The starting design was a 63-residue minibinder modelled against a DUF2240 family protein from Methanohalobium, possibly a single domain of that protein.

Target sequence: MKYGVVHVDELTKVVASVYKKKSSSELSLKEFEFALSFDFKWMSPDEASRVSDMAIESNIVYEQDGYINLNINLDNVSIPHDFKPSDELFKEKSIIEQIMEYITVTMNMDKQKVASLINEKQEEYSQLLYPEISAILVAKELGCDITPFYQKIYKKILQYD

Starting design: MSEEDRKIFEYLATLTREELKEVAKDAAENAKDLPKAKMIISQAALMILIKEDEDEKRGIKNN

Computed backbone of the complex, before any changes:
Amino acid sequence: MKYGVVHVDELTKVVASVYKKKSSSELSLKEFEFALSFDFKWMSPDEASRVSDMAIESNIVYEQDGYINLNINLDNVSIPHDFKPSDELFKEKSIIEQIMEYITVTMNMDKQKVASLINEKQEEYSQLLYPEISAILVAKELGCDITPFYQKIYKKILQYD
Amino acid sequence: MSEEDRKIFEYLATLTREELKEVAKDAAENAKDLPKAKMIISQAALMILIKEDEDEKRGIKNN
């Protein structure tokens, strides 16, 4: 995936909220996480630790000597007055969502059209395919490289492992 | 997933693409147990795709 996580927009707003409140571009890891959990009361301390990890991985901030520093321009981040992180901030995208996004980006295709092709594939097999299988069949027919998804789908089929 | 289901997957991995197609057809035609038929057909389809991609990337070199 060339452009990173689709949910980065919300993560950016969460991070920007902290730095705007603190009026600083440099915070210790504890200051950042404390703001999320105790100042904003948005999440648990464990969830705040996940946010700092995600922000570092997404290059929204960078870690240096126990401090985390902004790597974005706050003036470019628009935060709604009543902004609060949604439950979706911590959800990993399902495999079906990942495959659909891969197709939309790779083939420059609307998400609604991708969903329609997958539904047609399901109808072709009388709904006797898992949705993820229908999705990679569509991707394969469109000429996409579906190799990155085999292990993820295999593991999902064998969920009891 | 039961141990039986895992053994079915391992068995399907030993089959040729043509044999996998036949297994999928049989499962669809005898779909009295829809969840099991869906699992078998889905596993067979995945295995066919894996084998097709492996053949395409190798250019039929053997292996």
């Amino acid at each position: 995936m060339k452009y990173g996580v689709v949910h980065v927009d919300e993560l950016t707003k969460v991070v920007a909220s902290v730095y705007k409140k603190k009026s600083s571009s440099e915070l210790s890891l504890k200051e950042f996480e404390f703001a999320l959990s105790f100042d904003f009361k948005w999440m648990s301390p464990d969830e705040a630790s996940r946010v700092s990890d995600m922000a570092i991985e997404s290059n929204i901030v960078y870690e240096q000597d126990g401090y985390i520093n902004l790597n974005i321009n706050l003036d470019n981040v628009s935060i709604p007055h009543d902004f609060k992180p949604s439950d979706e901030l911590f959800k990993e995208k399902s495999i079906i969502e990942q495959i659909m996004e891969y197709i939309t980006v790779t083939m420059n295709m609307d998400k609604q059209k991708v969903a329609s092709l997958i539904n047609e594939k399901q109808e072709e097999y009388s709904q006797l395919l898992y949705p993820e299988i229908s999705a990679i069949l569509v991707a394969k027919e469109l000429g996409c490289d579906i190799t990155p998804f085999y292990q993820k789908i295999y593991k999902k089929i064998l969920q009891y492992d | 997933m039961s141990e039986e289901d895992r053994k079915i997957f391992e068995y399907l991995a030993t089959l040729t693409r043509e044999e996998l197609k036949e297994v999928a057809k049989d499962a669809a035609e005898n779909a009295k147990d829809l969840p099991k038929a869906k699992m078998i057909i889905s596993q067979a389809a995945l295995m066919i795709l894996i084998k097709e991609d492996e053949d395409e990337k190798r250019g039929i070199k053997n292996n």

The binder lay mainly with its third helix against the target. At one end of this helix, K38, I41 and S42 met the target's L128–Y130 loop. Further along, Q43, L46, L49 and I50 rested on a largely nonpolar helical surface that included target I133, L137, Y150, Y154 and I157, and D53 and E56 formed salt bridges with target K140. Binder M1 and F9 reached target L158 and Y154, respectively.

All structures and binding effects described here were computed, not measured. Each variant was compared with the parent sequence, meaning the best design up to that point. Residues numbered up to 63 belong to the binder, and those above 120 to the target.

The first variant combined S42Y and E56D. S42 had packed against target Y130 and hydrogen-bonded to its backbone, while E56 had paired with K140. The variant ranked far worse and could not be placed reliably on the target. Tyrosine may have been too large to sit so near the loop backbone, although the shorter acid at position 56 could also have contributed.

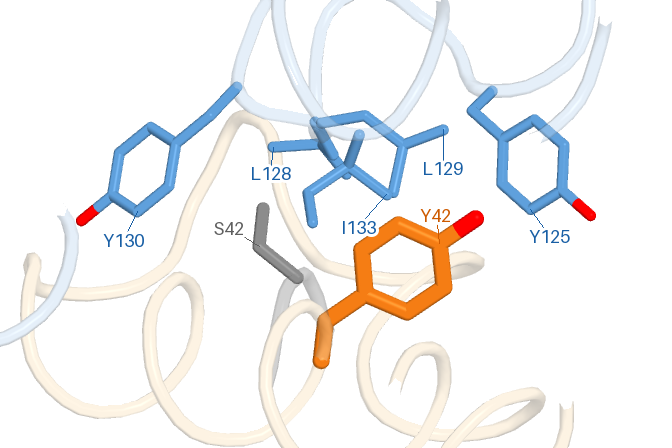
S42Y, with the variant laid onto the parent's pose near target L128, L129 and Y130; the old side chain is gray, the new one orange and the target blue. These views use one predicted model apiece and draw its polar contacts as dashes; the discussion ignores those that don't recur across predictions.

K38Y replaced the lysine that lay along target L128, L129 and Y130. This substitution alone ranked far worse, leaving the binding mode uncertain. A flexible lysine can probably follow the loop in a way that a rigid ring cannot.

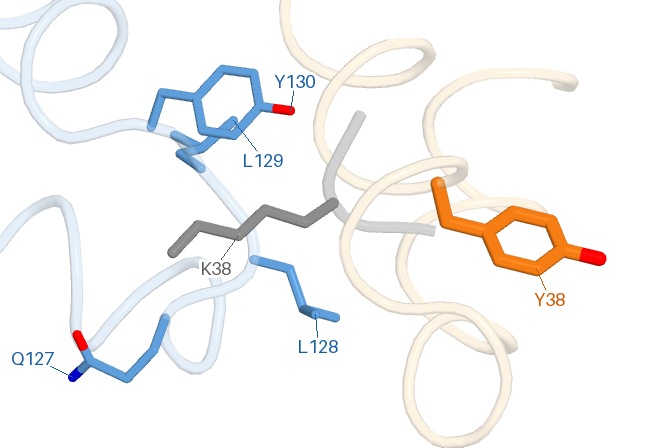
K38Y, with the variant laid onto the parent's pose beside target Q127, L128, L129 and Y130.

M39F changed a third-helix methionine that only grazed target Y130. The variant ranked better and became the parent sequence. F39 packed against I157, and binder I50 gained contact with Y154. The ring apparently covered nonpolar surface that methionine had left unused.

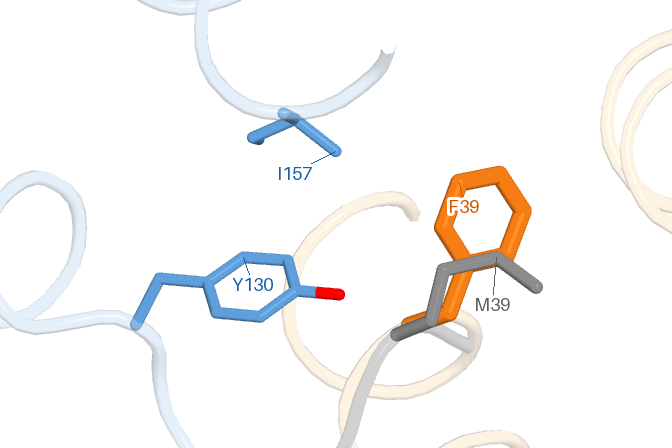
M39F beside target Y130 and I157.

L34F, L49Y and D53G were then made together. L34, in a binder loop, had brushed target L128; L49 had sat among I136, L137, K140, I146 and Y150; and D53 had bonded to both K140 and Y150. The combination ranked far worse, with no dependable model of the complex. Crowding at position 49 and the loss of D53's polar bonds were both plausible causes, and glycine also tends to destabilize helices.

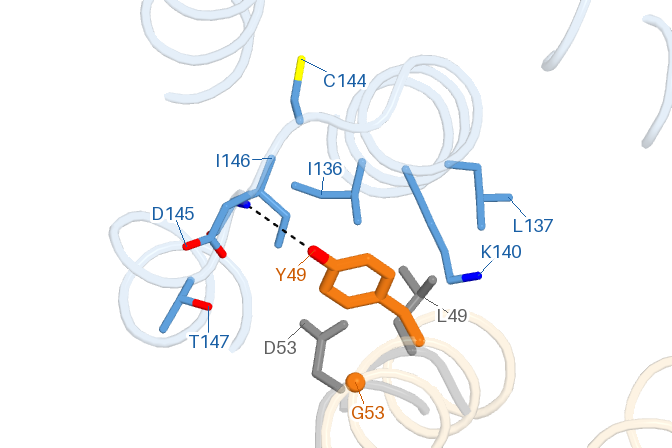
L49Y and D53G near target I136, L137, K140 and I146.

Another variant carried A28N, Q43F and L46I. In the parent sequence, A28 on the second helix lightly touched target L128, Q43 lay on Y154, and L46 contacted I133, Y150 and Y154. It ranked far worse. N28 made only glancing contacts, F43 added I157, and I46 kept Y150 but exchanged I133 and Y154 for I153 and I157. Binder L49 also lost I136, and I50 lost Y154, suggesting that the central packing had been disturbed.

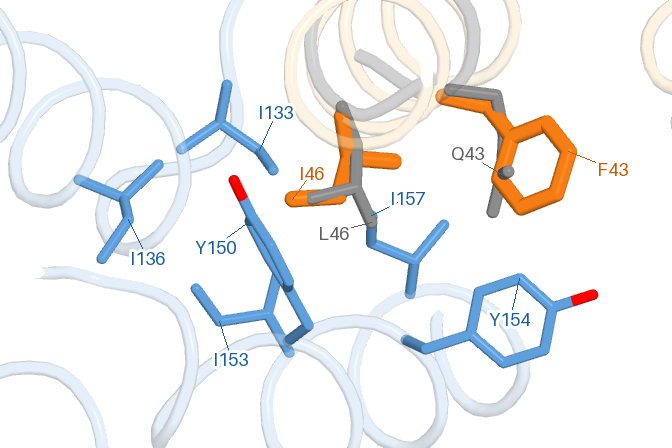
L46I and Q43F among target I133, Y150, I153, Y154 and I157.

K32D altered a loop residue with no consistent target contact, and the accompanying Q43L replaced the glutamine on target Y154. This pair ranked better and was carried forward. D32 stayed off the interface, L43 retained Y154, and binder F9 gained L158. Leucine probably suited the aromatic surface better than a polar amide, though an indirect effect of K32D could not be excluded.

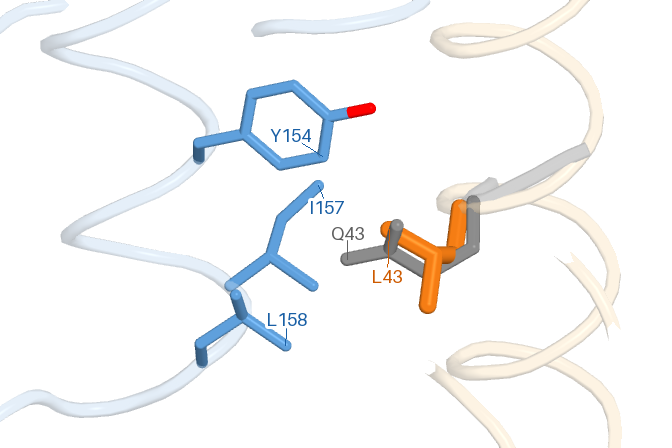
Q43L near target Y154, I157 and L158.

L34F was next paired with I41L. Both original residues touched target L128, L34 only marginally. The result ranked worse. F34 made no lasting contact, while L41 reached L128 and L129; binder K38 lost L129, and A31 gained L128. Contacts on the loop seemed mostly to have been redistributed, which did not clearly explain the decline.

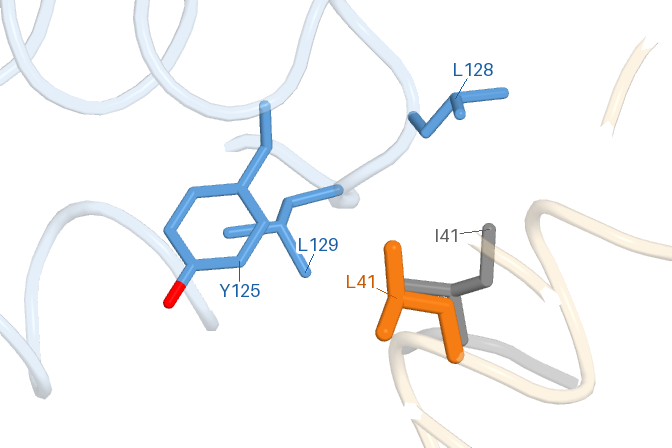
I41L beside target Y125, L128 and L129.

R17K, A28R and A45V were introduced together. R17 had no stable contact with the target, and A28 and A45 just reached L128 and I133, respectively. The variant ranked better and became the parent sequence. K17 remained off the interface, but R28 packed on Y125 and hydrogen-bonded to the E124 backbone, V45 packed on I133 and L137, and binder A31 gained L128. Either alanine replacement could have helped by bridging a gap to the target.

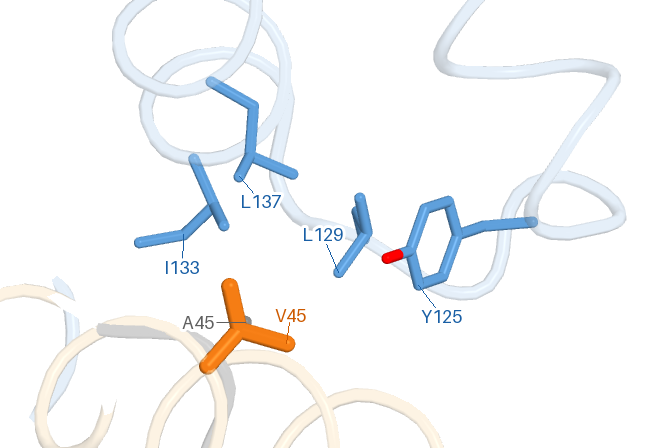
A45V among target Y125, L129, I133 and L137.

The reversion F39M removed the ring that by then lay on target I157 and L158. It ranked worse. Methionine contacted Y130 instead, and binder A31 lost L128. Together with the earlier forward substitution, this supported a predicted preference for phenylalanine at this position.

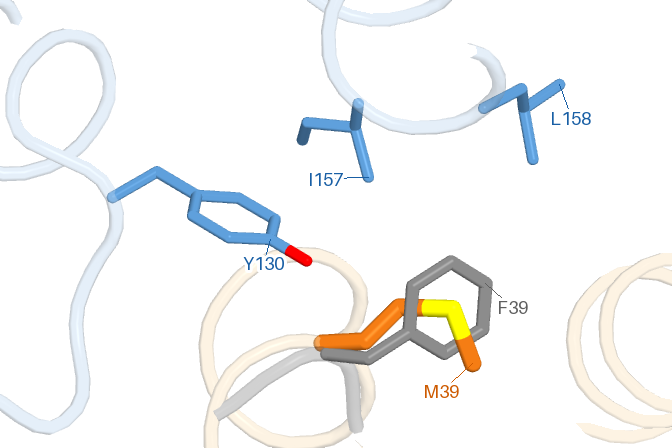
F39M near target Y130, I157 and L158.

D5E changed a first-helix aspartate close to the like-charged target D161, and I41V shortened a side chain resting on L128. The pair ranked about level with the parent sequence and was not retained. E5 had no persistent contact, V41 kept L128, and binder R28, S42 and V45 gained contacts with the loop. Valine appeared sufficient here, but neither the added contacts nor the relief of charge repulsion brought a net benefit.

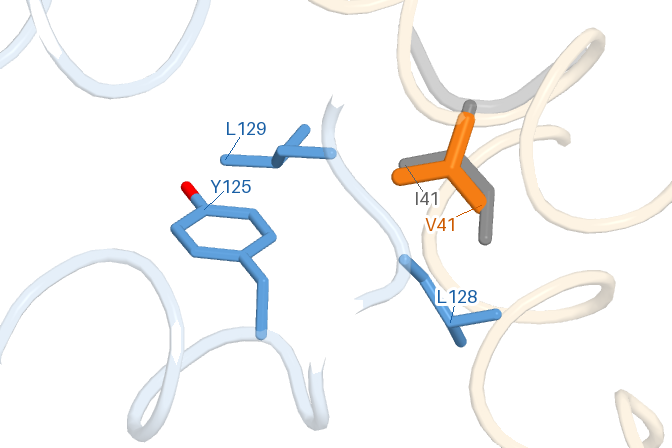
I41V beside target Y125, L128 and L129.

I41Y, S42F and L49T replaced, respectively, the contact with target L128, the hydrogen bond to the Y130 backbone, and the leucine against I136, L137 and Y150. This variant ranked far worse. Both new rings touched more of the target, but F42 could not make serine's hydrogen bond, and binder R28 lost E124 and Y125. T49 contacted only L137 and K140. Added bulk at the loop and an underfilled site at position 49 may both have been costly.

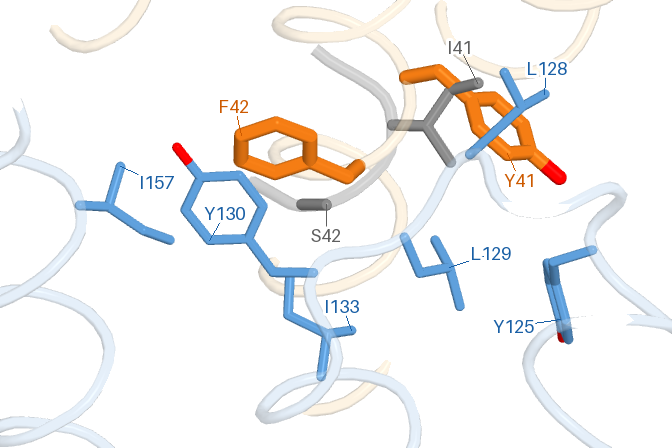
S42F and I41Y against target Y125, L128, L129, Y130, I133 and I157.

The following variant combined D5Y, F9L and L49E. D5 had been near target D161, F9 on Y154 and L158, and L49 on I136, L137 and Y150. It ranked worse. Y5 found no regular partner, and L9 kept the phenylalanine's contacts. E49 formed a salt bridge with K140 but lost I136, and binder E56 lost its own bridge to K140. One ion pair had thus replaced another, probably at the expense of nonpolar packing.

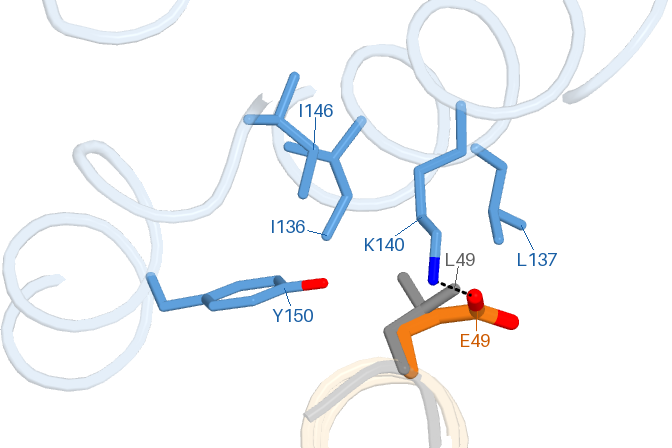
L49E among target I136, L137, K140, I146 and Y150.

M47W and E56K changed two third-helix residues, one packed on target Y154 and the other paired with K140. Together they ranked worse. Neither new side chain held a contact, and binder L43 lost Y154, although E52 took up a salt bridge with K140. Reduced coverage of Y154 or the positive charge introduced near K140 could have accounted for the result.

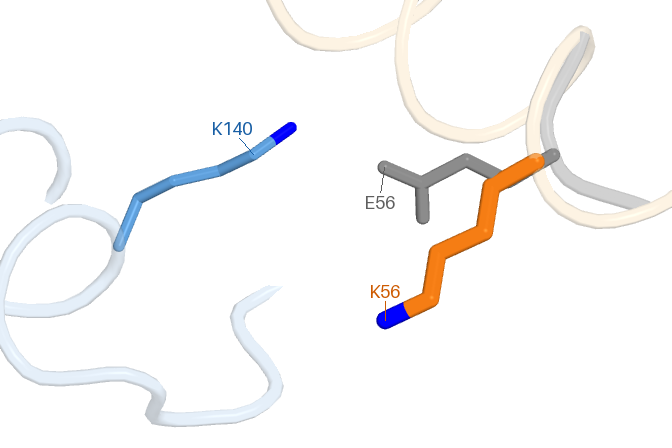
E56K near target K140.

L46F enlarged the central leucine that touched target I133, Y150 and Y154. The ranking was essentially unchanged, and the parent sequence was kept. F46 additionally reached I136, I153 and I157, but binder L49 lost both its packing and its backbone hydrogen bond with Y150. The site evidently had room for a ring, with gains there perhaps offset one turn along the helix.

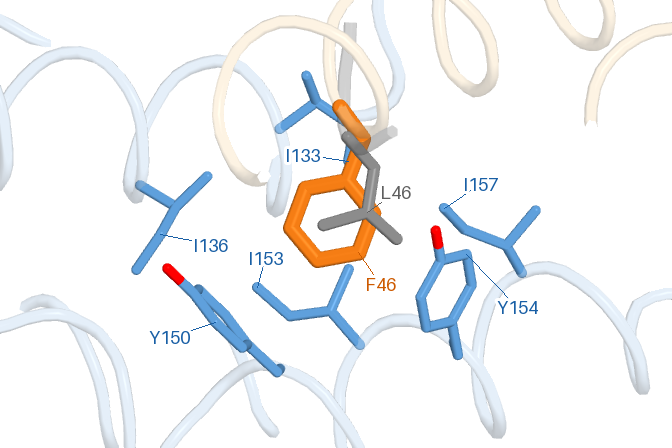
L46F among target I133, I136, Y150, I153, Y154 and I157.

K36H was combined with L46I. K36, in the loop before the third helix, had formed a salt bridge with target D161, and L46 had lain on I133, Y150 and Y154. The variant ranked worse. H36 lost the bridge, whereas I46 kept those partners and added I153. The missing ion pair was a likely cause, but isoleucine, which is less favorable in helices, had now appeared in two poorer variants.

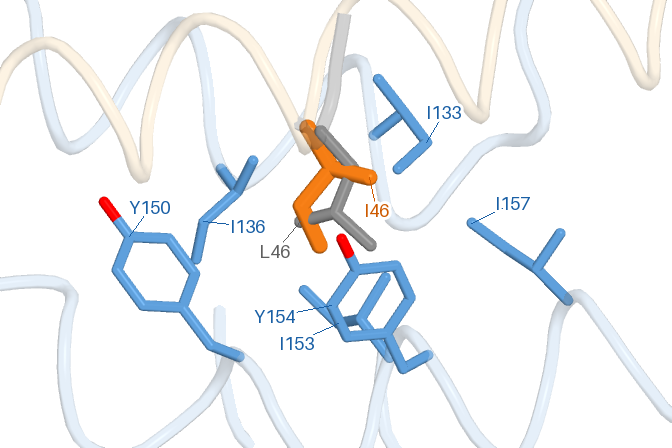
L46I among target I133, Y150, I153 and Y154.

K38M, L46D and D53E spanned the third helix. K38 had lain on the target's L128–Y130 loop, L46 on I133, Y150 and Y154, and D53 against K140, T147 and Y150. This set ranked far worse, and its position on the target was unresolved. Burying an aspartate in the nonpolar center was the most obvious liability, though it was not tested alone.

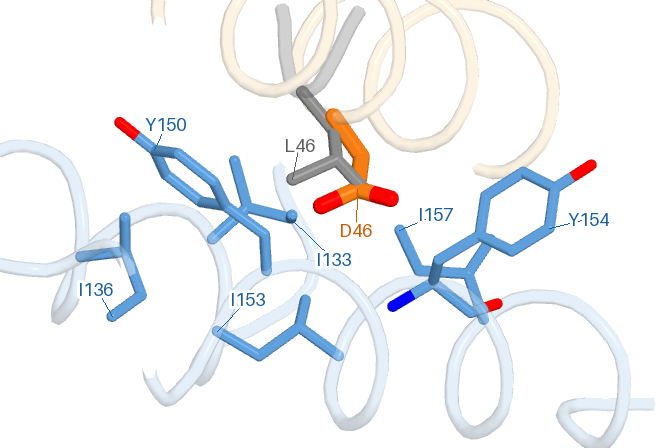
L46D among target I133, I136, Y150, I153, Y154 and I157.

F9Y, K38Y and L49F changed the residues on target Y154 and L158, on the L128–Y130 loop, and on I136, L137 and Y150, respectively. The combination ranked far worse. Y9 lost Y154, Y38 kept the loop contacts, and F49 added K140 and I146, while binder E56 lost its salt bridge. The result agreed with that of K38Y alone, although the contacts did not reveal why tyrosine was disfavored there.

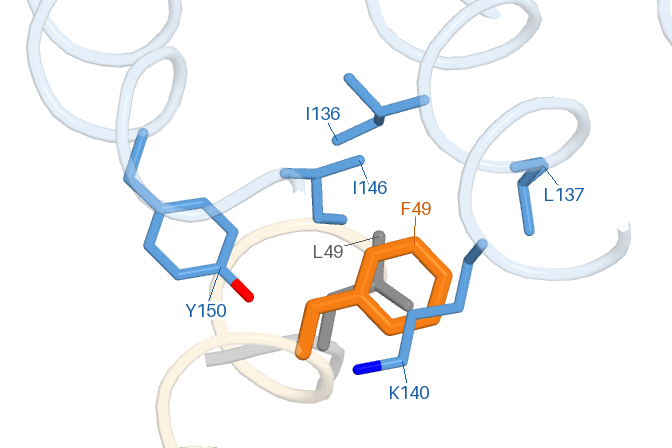
L49F, from the combined variant, near target I136, L137, K140, I146 and Y150.

L49F was also made by itself, replacing the leucine on target I136, L137 and Y150. It ranked worse, though by less than the combination. F49 again reached K140 and I146, and E56 again lost K140; binder L46 exchanged I133 for I153. The larger ring probably displaced neighboring interactions.

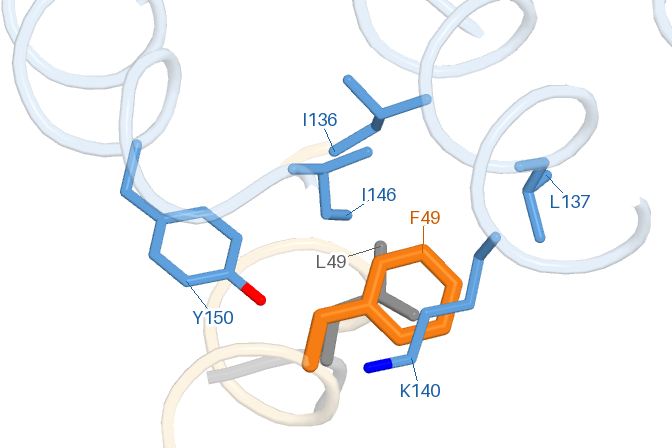
L49F alone near target I136, L137, K140, I146 and Y150.

The best design overall carried R17K, A28R, K32D, M39F, Q43L and A45V. It ranked far better than the starting design, and its interface was predicted with confidence.

Final design: MSEEDRKIFEYLATLTKEELKEVAKDARENADDLPKAKFIISLAVLMILIKEDEDEKRGIKNN

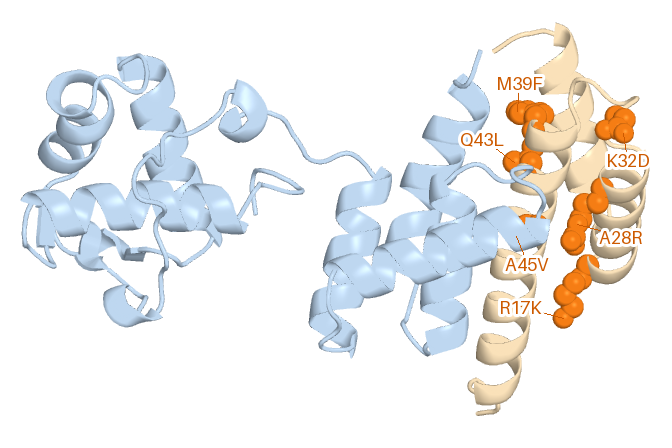
The final complex, with the target in pale blue, the binder in pale orange and side chains that differ from the start as orange spheres.

For this target, the predictions favored a binder helix with a nonpolar center and polar contacts at either end. The center was carried by V45, L46 and L49 against target I133, I136, L137 and Y150, and by F39 and L43 against Y154, I157 and L158, supported by F9, M47 and I50. Phenylalanine at 39 was the best-isolated gain. Position 46 accepted leucine or phenylalanine, whereas no variant that replaced L49 matched its parent. At the target's L128–Y130 loop, the preferred arrangement was lysine at 38, isoleucine or valine at 41, and a small hydrogen-bonding serine at 42, with R28 reaching E124 and Y125 nearby. The favored charge pattern placed D53 and E56 by target K140, and K36 by D161.

The clearest substitutions to avoid were tyrosine at 38, phenylalanine at 49 and a return to methionine at 39. Combined variants also argued, less directly, against rings at 41 and 42, acids at 46 and 49, and removal of the flanking salt bridges. Touching more of the target did not by itself improve predicted binding, particularly when a larger side chain cost its neighbors their contacts.